A glutamate juts from a helix of nuclear transport factor 2, its negative charge right beside a hydrophobic leucine and phenylalanine. This protein, here from an annelid, is our target, and the binder is a nanobody of 123 residues. All the structures and changes in binding below come from computation, with nothing measured.

The target sequence: MNPTKPAWELLGEEFVKTYYTTFEHHRDQLIALYSPDAMFTFEEHKAQGQAAIKEILTKLRFGSIQHVVTKVDCQPTSDSGIIVLVTGRLKADNDHPHGFSQTFFIKPCNNSYFICHDIFRLSIHDM

The starting nanobody: QVQLVETGGGLVQAGGSLRLSCAASGSTFSGLNMGWFRQAPGKEREFVATISGRFNVIYYADSVKGRFTISRDNGKNMVYLQMHSLKPEDTAIYYCAASRRFPPYSSSDFDYWGQGTQVTVSS

Predicted structure:
Amino acid sequence: MNPTKPAWELLGEEFVKTYYTTFEHHRDQLIALYSPDAMFTFEEHKAQGQAAIKEILTKLRFGSIQHVVTKVDCQPTSDSGIIVLVTGRLKADNDHPHGFSQTFFIKPCNNSYFICHDIFRLSIHDM
Amino acid sequence: QVQLVETGGGLVQAGGSLRLSCAASGSTFSGLNMGWFRQAPGKEREFVATISGRFNVIYYADSVKGRFTISRDNGKNMVYLQMHSLKPEDTAIYYCAASRRFPPYSSSDFDYWGQGTQVTVSS
Repeated sequence: MNPTKPAWELLGEEFVKTYYTTFEHHRDQLIALYSPDAMFTFEEHKAQGQAAIKEILTKLRFGSIQHVVTKVDCQPTSDSGIIVLVTGRLKADNDHPHGFSQTFFIKPCNNSYFICHDIFRLSIHDM
Repeated sequence: QVQLVETGGGLVQAGGSLRLSCAASGSTFSGLNMGWFRQAPGKEREFVATISGRFNVIYYADSVKGRFTISRDNGKNMVYLQMHSLKPEDTAIYYCAASRRFPPYSSSDFDYWGQGTQVTVSS
């Protein structure tokens, strides 16, 4: 653990690495990061609960994806949660890279952290 | 420092099952990423499974997916590897490993290692 960073910042950074590694290479495990009642926004698609979120995630159509995280901003909440804002770029298959932002709210439960809120938006003009 | 001790190895016939246990000593177990590796005679040590310490993700090697299950009990500082449908190719020394960093699945990502337990699968 780096003693110059708060614990909640280190945890948020580890979460981001875990999330995108899972998204890129272990997609079948991605839903395990979400709490049972998680709220999810992925562009114009909205869902609540693991079954509905999994439906959206399984419909994403690309053979490969790479995320390049530019910045991770973390803030602790009064209820032991962590707000995590990710900004970066992503490239699906051979498409042109796109900017994105993604906001997570993660909370502890039984010594593990789970996503309670997830908002993903591409940073493009007509989205 | 973290010390890891594996138990549960032994001789089993093909198609059988074994459960390996790894006892960890250390008060920071809940944040530790844990894994199992194995090394067959004359081969390099290879990744088997990893379980995150802080998040609910599990990674498996393709060769064991569907047959092996990794789990942990943070209250007892234990990690388990439940093995089913064992094959002669699963014969190896199985090592428990731990890392404080991003959930890894390469042996170079792990900082702490047990002494290993032998699993032998006869045909």

Numbering runs sequentially along each chain, without an antibody scheme. That glutamate is the target's Glu14, and the site spreads from its helix to a second helix and nearby strands. The nanobody meets it mainly with its CDR2 loop, including positions 54 to 59, while CDR3 lies along the first helix. Each step mutates the nanobody and is compared with the baseline, the best design so far.

Is the nanobody predicted to bind better with asparagine 56 to proline? Yes, better. This CDR2 position rests against the target's Phe114, and proline keeps that contact while adding Leu33. Its nonpolar ring suits these hydrophobic neighbours and may also stiffen the loop. Pro56 joins the baseline.

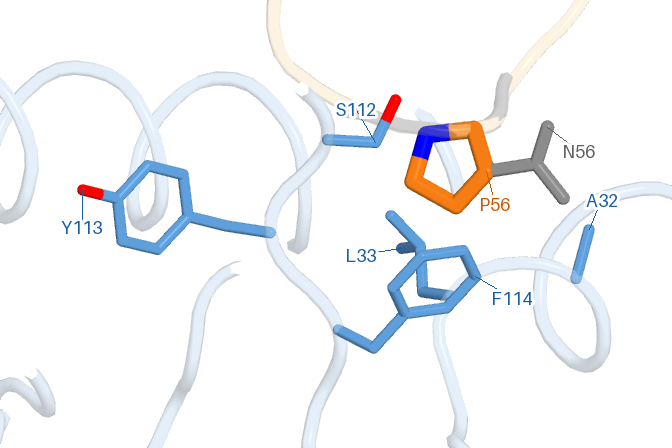
Asparagine 56 to proline near the target's Leu33 and Phe114, with the old side chain gray, the new one orange and target residues blue. In every panel, a dashed line is a polar contact in that particular model; some don't hold up in repeat predictions, and the text doesn't count them.

Do phenylalanine 55 to tyrosine and tyrosine 105 to valine help or harm predicted binding? They harm it badly. The nanobody's Phe55 lies among the target's Leu11, Glu14, Phe15, Thr18 and Tyr113, while Tyr105 in CDR3 touches the target's Thr21. The mutant has no reliable modelled position. An added hydroxyl may fit poorly in that largely hydrophobic pocket, but the two effects cannot be separated.

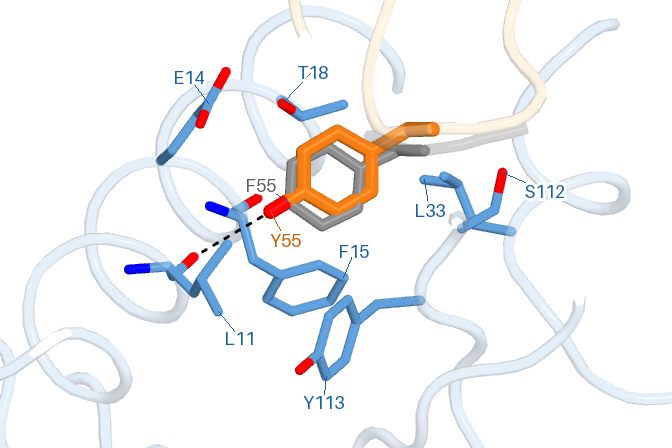
Phenylalanine 55 to tyrosine among the target's Leu11, Phe15 and Tyr113.

Might we expect poorer binding from arginine 54 to glutamate, valine 57 to isoleucine and phenylalanine 102 to tyrosine? Yes, far poorer, and the docking becomes uncertain. In the baseline, Arg54 forms a salt bridge with the target's Glu14, Val57 touches its Leu33, and Phe102 in CDR3 meets its Glu14 and Thr18. Turning the salt bridge into a pair of negative charges is the likeliest culprit, though it is not tested alone.

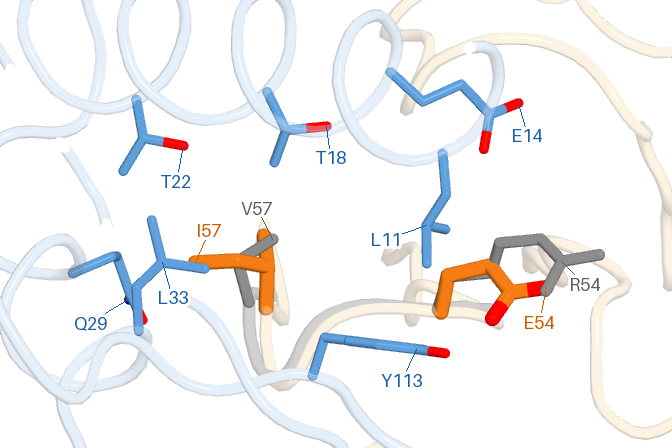
Arginine 54 to glutamate and valine 57 to isoleucine, with the target's Glu14 and Leu33.

Could proline 56 to valine be a favourable change? No, it is predicted to be strongly unfavourable. Valine still reaches the target's Phe114 but loses Leu33, and the backbone of the nanobody's Ile58 gives up a hydrogen bond to the target's Gln29. Both side chains are small and nonpolar, so proline's advantage probably lies in its shape and its hold on the backbone.

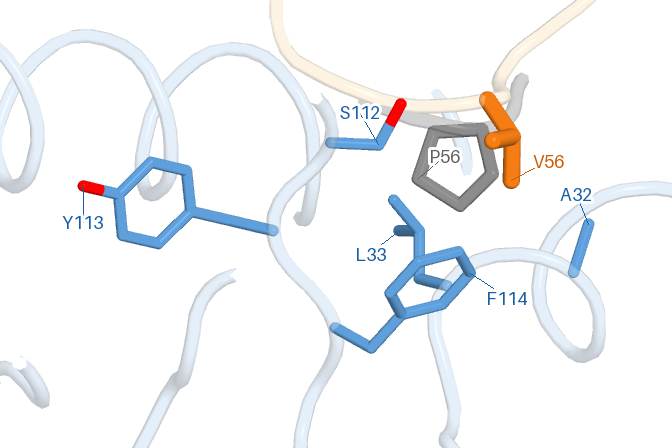
Proline 56 to valine beside the target's Leu33 and Phe114.

Do tyrosine 59 to glutamine, proline 103 to leucine and tyrosine 105 to serine impair predicted binding? Yes, severely, leaving no trustworthy model of the complex. All three original residues touch the target's Thr21, and the nanobody's Tyr59 also meets His26 and hydrogen bonds to Thr22. Glutamine can form hydrogen bonds but lacks a broad ring, which may account for part of the loss.

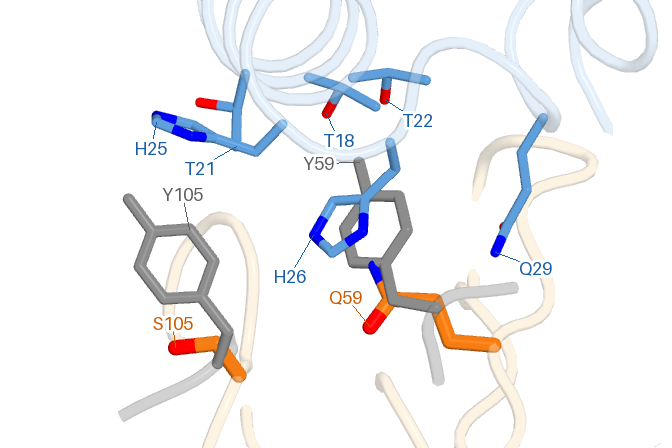
Tyrosine 59 to glutamine and tyrosine 105 to serine near the target's Thr21, Thr22 and His26.

Does modelled binding improve with isoleucine 58 to alanine, tyrosine 59 to tryptophan and proline 103 to alanine? Yes, it does. Trp59 keeps the target's His26 and the hydrogen bond to Thr22, and now lies against Thr18 instead of Thr21. Ala58 only grazes the target's Gln29, losing the backbone hydrogen bond, and Ala103 lets go of Thr21. Meanwhile the nanobody's Asn33, in CDR1, gains a hydrogen bond to the target's Glu14. A larger ring with a hydrogen bond donor seems well suited to this threonine-rich surface, but the credit is shared, and all three mutations enter the baseline.

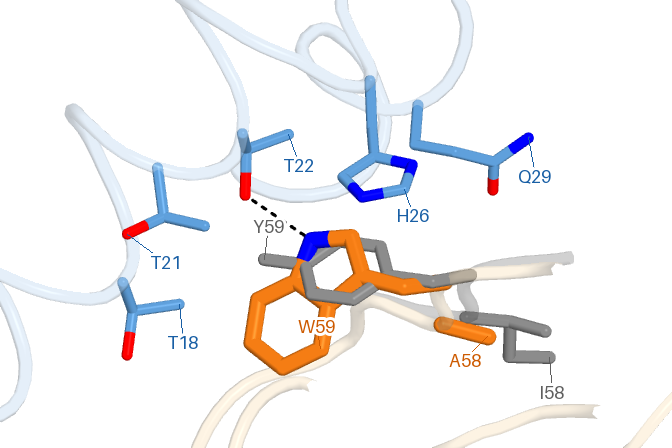
Tyrosine 59 to tryptophan and isoleucine 58 to alanine, with the target's Thr18, Thr22, His26 and Gln29.

Put plainly, does phenylalanine 55 to methionine help or harm? It harms predicted binding. Methionine keeps most of the pocket but misses the target's Tyr113, and CDR3 loses contact with the target's Thr18 and Thr21. This single mutation suggests that a flexible hydrophobic chain fills the space less well than a flat ring.

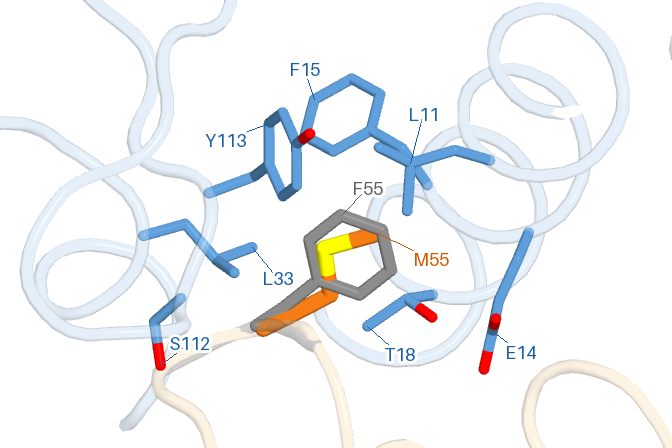
Phenylalanine 55 to methionine among the target's Leu11, Phe15 and Tyr113.

Should we expect weaker binding with proline 56 to aspartate, valine 57 to leucine and phenylalanine 102 to arginine? Yes, much weaker. Leu57 adds the target's Gln29, and Arg102 trades the target's Lys17, Thr18 and Thr21 for contact with Glu14 and a salt bridge to Glu13. But Asp56 loses the target's Leu33 and puts a charge against Phe114, a cost that may outweigh those gains.

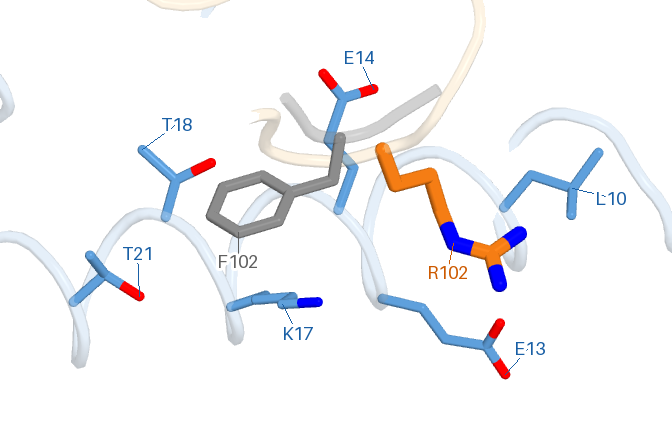
Phenylalanine 102 to arginine near the target's Glu13, Glu14 and Lys17.

Would proline 56 to leucine with phenylalanine 102 to leucine be favourable? No, the prediction is unfavourable. Leu56 leaves the target's Leu33 and Phe114 for Ser112, and Leu102 touches only the target's Glu14. The framework residue Lys65 also loses its salt bridge to the target's Asp28. Again hydrophobicity seems insufficient at position 56, although either mutation could contribute.

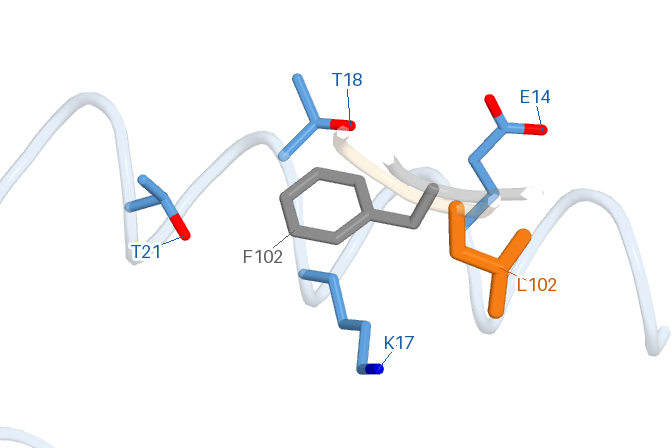
Phenylalanine 102 to leucine beside the target's Glu14, Lys17, Thr18 and Thr21.

Is binding impaired by arginine 54 to methionine, phenylalanine 55 to leucine and phenylalanine 102 to arginine? Yes, greatly, in the prediction. Met54 keeps arginine's contact with the target's Leu11 and its backbone hydrogen bond to Tyr113, but cannot form the salt bridge. The smaller Leu55 loses the target's Leu11 and Glu14, and Arg102 reaches only Glu14. Lost charge pairing and a less filled pocket may both matter.

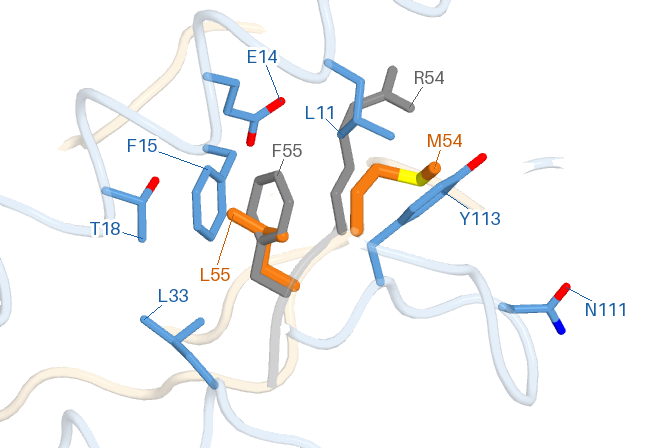
Phenylalanine 55 to leucine and arginine 54 to methionine, with the target's Leu11, Glu14 and Tyr113.

Does the nanobody bind better with glycine 53 to aspartate, arginine 54 to leucine and phenylalanine 102 to glutamate? No, it is predicted to bind far worse. Asp53, like the glycine, only brushes the target. Leu54 retains just its backbone hydrogen bond, and Glu102 hydrogen bonds to the target's Thr18 but brings a like charge close to Glu14. The nanobody's Asn33 loses its hydrogen bond too, so the target's glutamate has exchanged polar partners for probable repulsion.

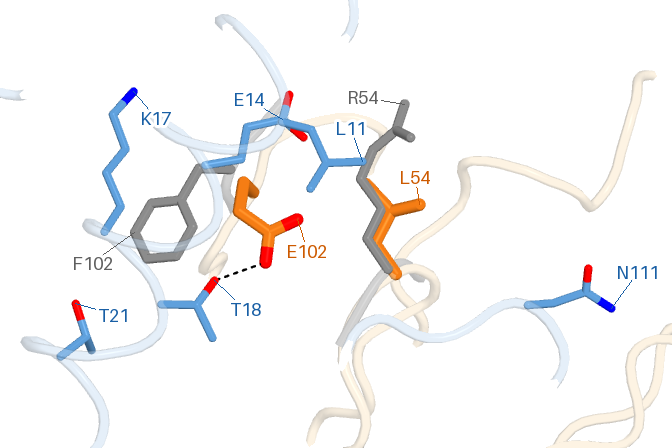
Arginine 54 to leucine and phenylalanine 102 to glutamate around the target's Leu11, Glu14 and Thr18.

Do phenylalanine 55 to threonine and tyrosine 105 to asparagine help or harm? They do great harm to computed binding. Thr55 touches the target's Phe15 and Leu33 but abandons the rest of the pocket, and Asn105 slips off the target's Thr21. Threonine is probably too small and polar to replace the ring, though it does not change alone.

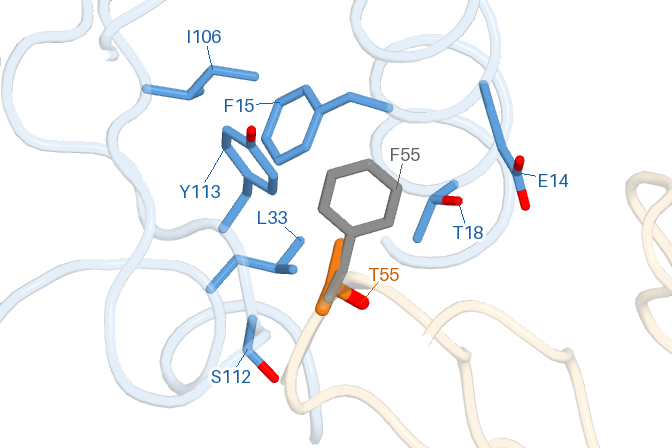
Phenylalanine 55 to threonine near the target's Phe15, Leu33 and Tyr113.

Might valine 57 to alanine, proline 104 to threonine and tyrosine 105 to isoleucine give poorer binding? Yes, poorer binding is expected. Ala57 scarcely reaches the target's Leu33, where valine sat snugly. Position 104 only skims the target's Thr21 before and after, and Ile105 loses it. The thinner hydrophobic contact at 57 is one plausible cause.

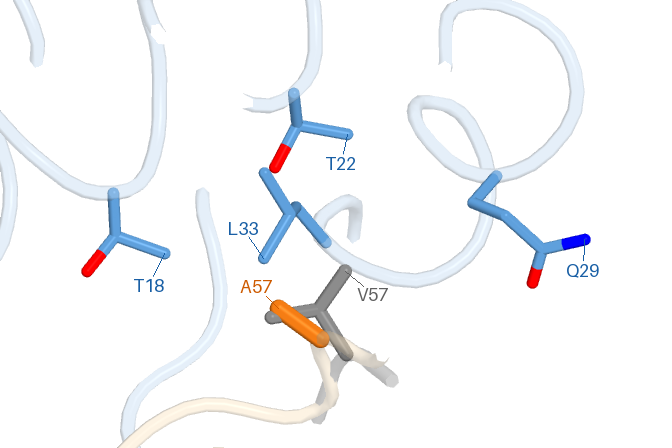
Valine 57 to alanine near the target's Thr18, Thr22 and Leu33.

May I ask whether asparagine 33 to serine is favourable? No, it is predicted to be very unfavourable. The hydrogen bond to the target's Glu14 disappears, presumably because serine is too short, and the nanobody's Phe102 loses the target's Thr18 and Thr21. Nothing else is mutated, so this CDR1 asparagine appears to matter greatly in the current baseline.

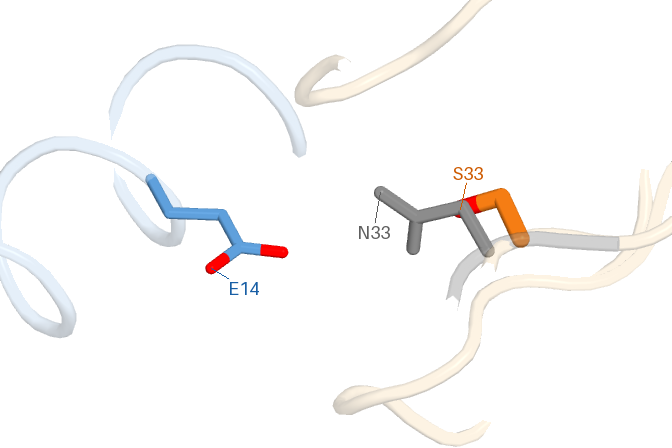
Asparagine 33 to serine opposite the target's Glu14.

Does tyrosine 105 to tryptophan impair binding? No, predicted binding stays about the same. The larger ring keeps the target's Thr21 and adds His25 and His26, yet the extra contact brings no clear benefit. The baseline keeps its tyrosine.

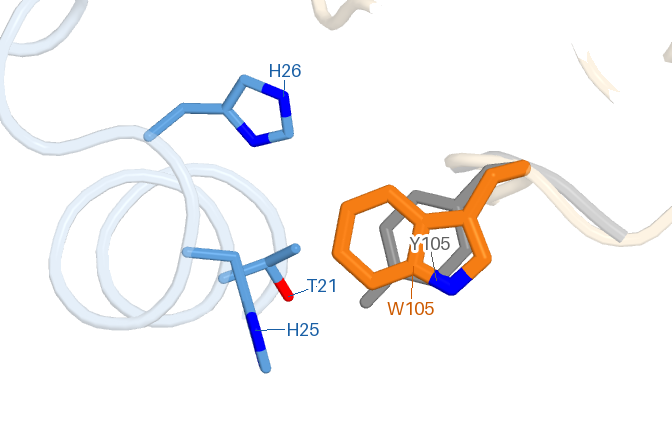
Tyrosine 105 to tryptophan beside the target's Thr21, His25 and His26.

Is binding better with phenylalanine 102 to serine and tyrosine 105 to alanine? Yes, it is predicted to be better. Ser102 touches the target's Glu14 in place of Lys17, Thr18 and Thr21, and Ala105 has no lasting contact. Elsewhere, the nanobody's Trp59 gains the target's Thr21, while its Val57 and Tyr60 gain Gln29. Removing both CDR3 rings may let CDR2 settle closer, though similar contacts appear in losing variants and do not fully explain the gain. Both mutations join the baseline.

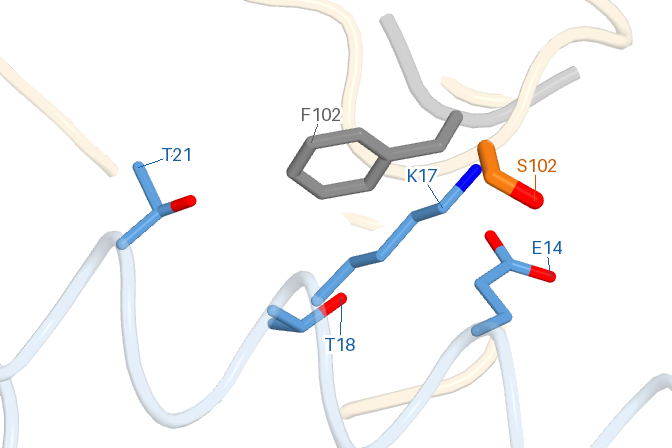
Phenylalanine 102 to serine beside the target's Glu14, Lys17, Thr18 and Thr21.

Do arginine 54 to histidine, serine 102 to asparagine and alanine 103 to tyrosine help or harm? The prediction is that they harm. Asn102 adds the target's Lys17, and position 103 moves from Lys17 to Thr18. His54, shorter than arginine and mostly neutral, keeps the target's Leu11 and the backbone bond to Tyr113 but loses the salt bridge. The nanobody's Asn33 also releases the target's Glu14, so lost polar partners are again the likely explanation.

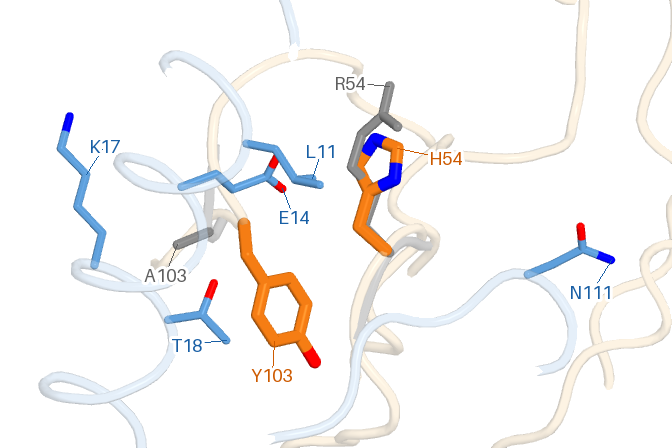
Arginine 54 to histidine and alanine 103 to tyrosine, with the target's Glu14, Lys17 and Thr18.

Would we expect serine 30 to glycine to weaken binding? No, binding should be similar. This CDR1 serine only grazes the target's Asn111, so glycine has little to lose by making no contact. The baseline stays as it is.

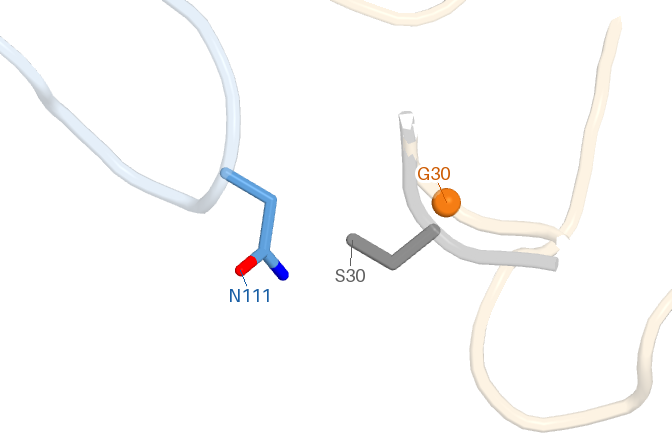
Serine 30 to glycine near the target's Asn111.

The best design overall carries Pro56, Ala58, Trp59, Ser102, Ala103 and Ala105. It is predicted to bind far better than the starting nanobody, with a confidently modelled interface.

Its sequence: QVQLVETGGGLVQAGGSLRLSCAASGSTFSGLNMGWFRQAPGKEREFVATISGRFPVAWYADSVKGRFTISRDNGKNMVYLQMHSLKPEDTAIYYCAASRRSAPASSSDFDYWGQGTQVTVSS

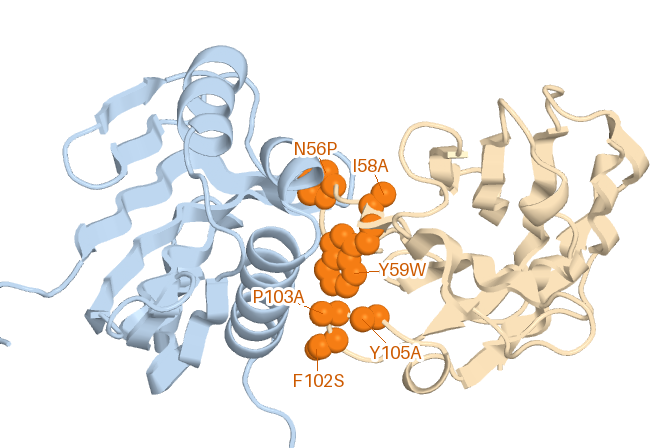
The final complex, with the target pale blue, the nanobody pale orange and side chains that differ from the start as orange spheres.

So what does this target want? The predictions favour giving its Glu14 polar partners: a long, positive arginine at binder position 54 and an asparagine at 33. They favour phenylalanine at 55 for the pocket around the target's Leu11, Phe15 and Tyr113, proline at 56 against its Leu33 and Phe114, and a modest hydrophobic residue such as valine at 57. Binder position 59 suits a large aromatic that can hydrogen bond to the target's Thr22, and Lys65 supplies a salt bridge to its Asp28.

CDR3 can stay lean, with small side chains at 102, 103 and 105, although their benefit shows only in combinations. The predictions argue against negative charge near the target's Glu14, replacing the binder's rings at 55 and 56, and adding bulk simply to make more contact.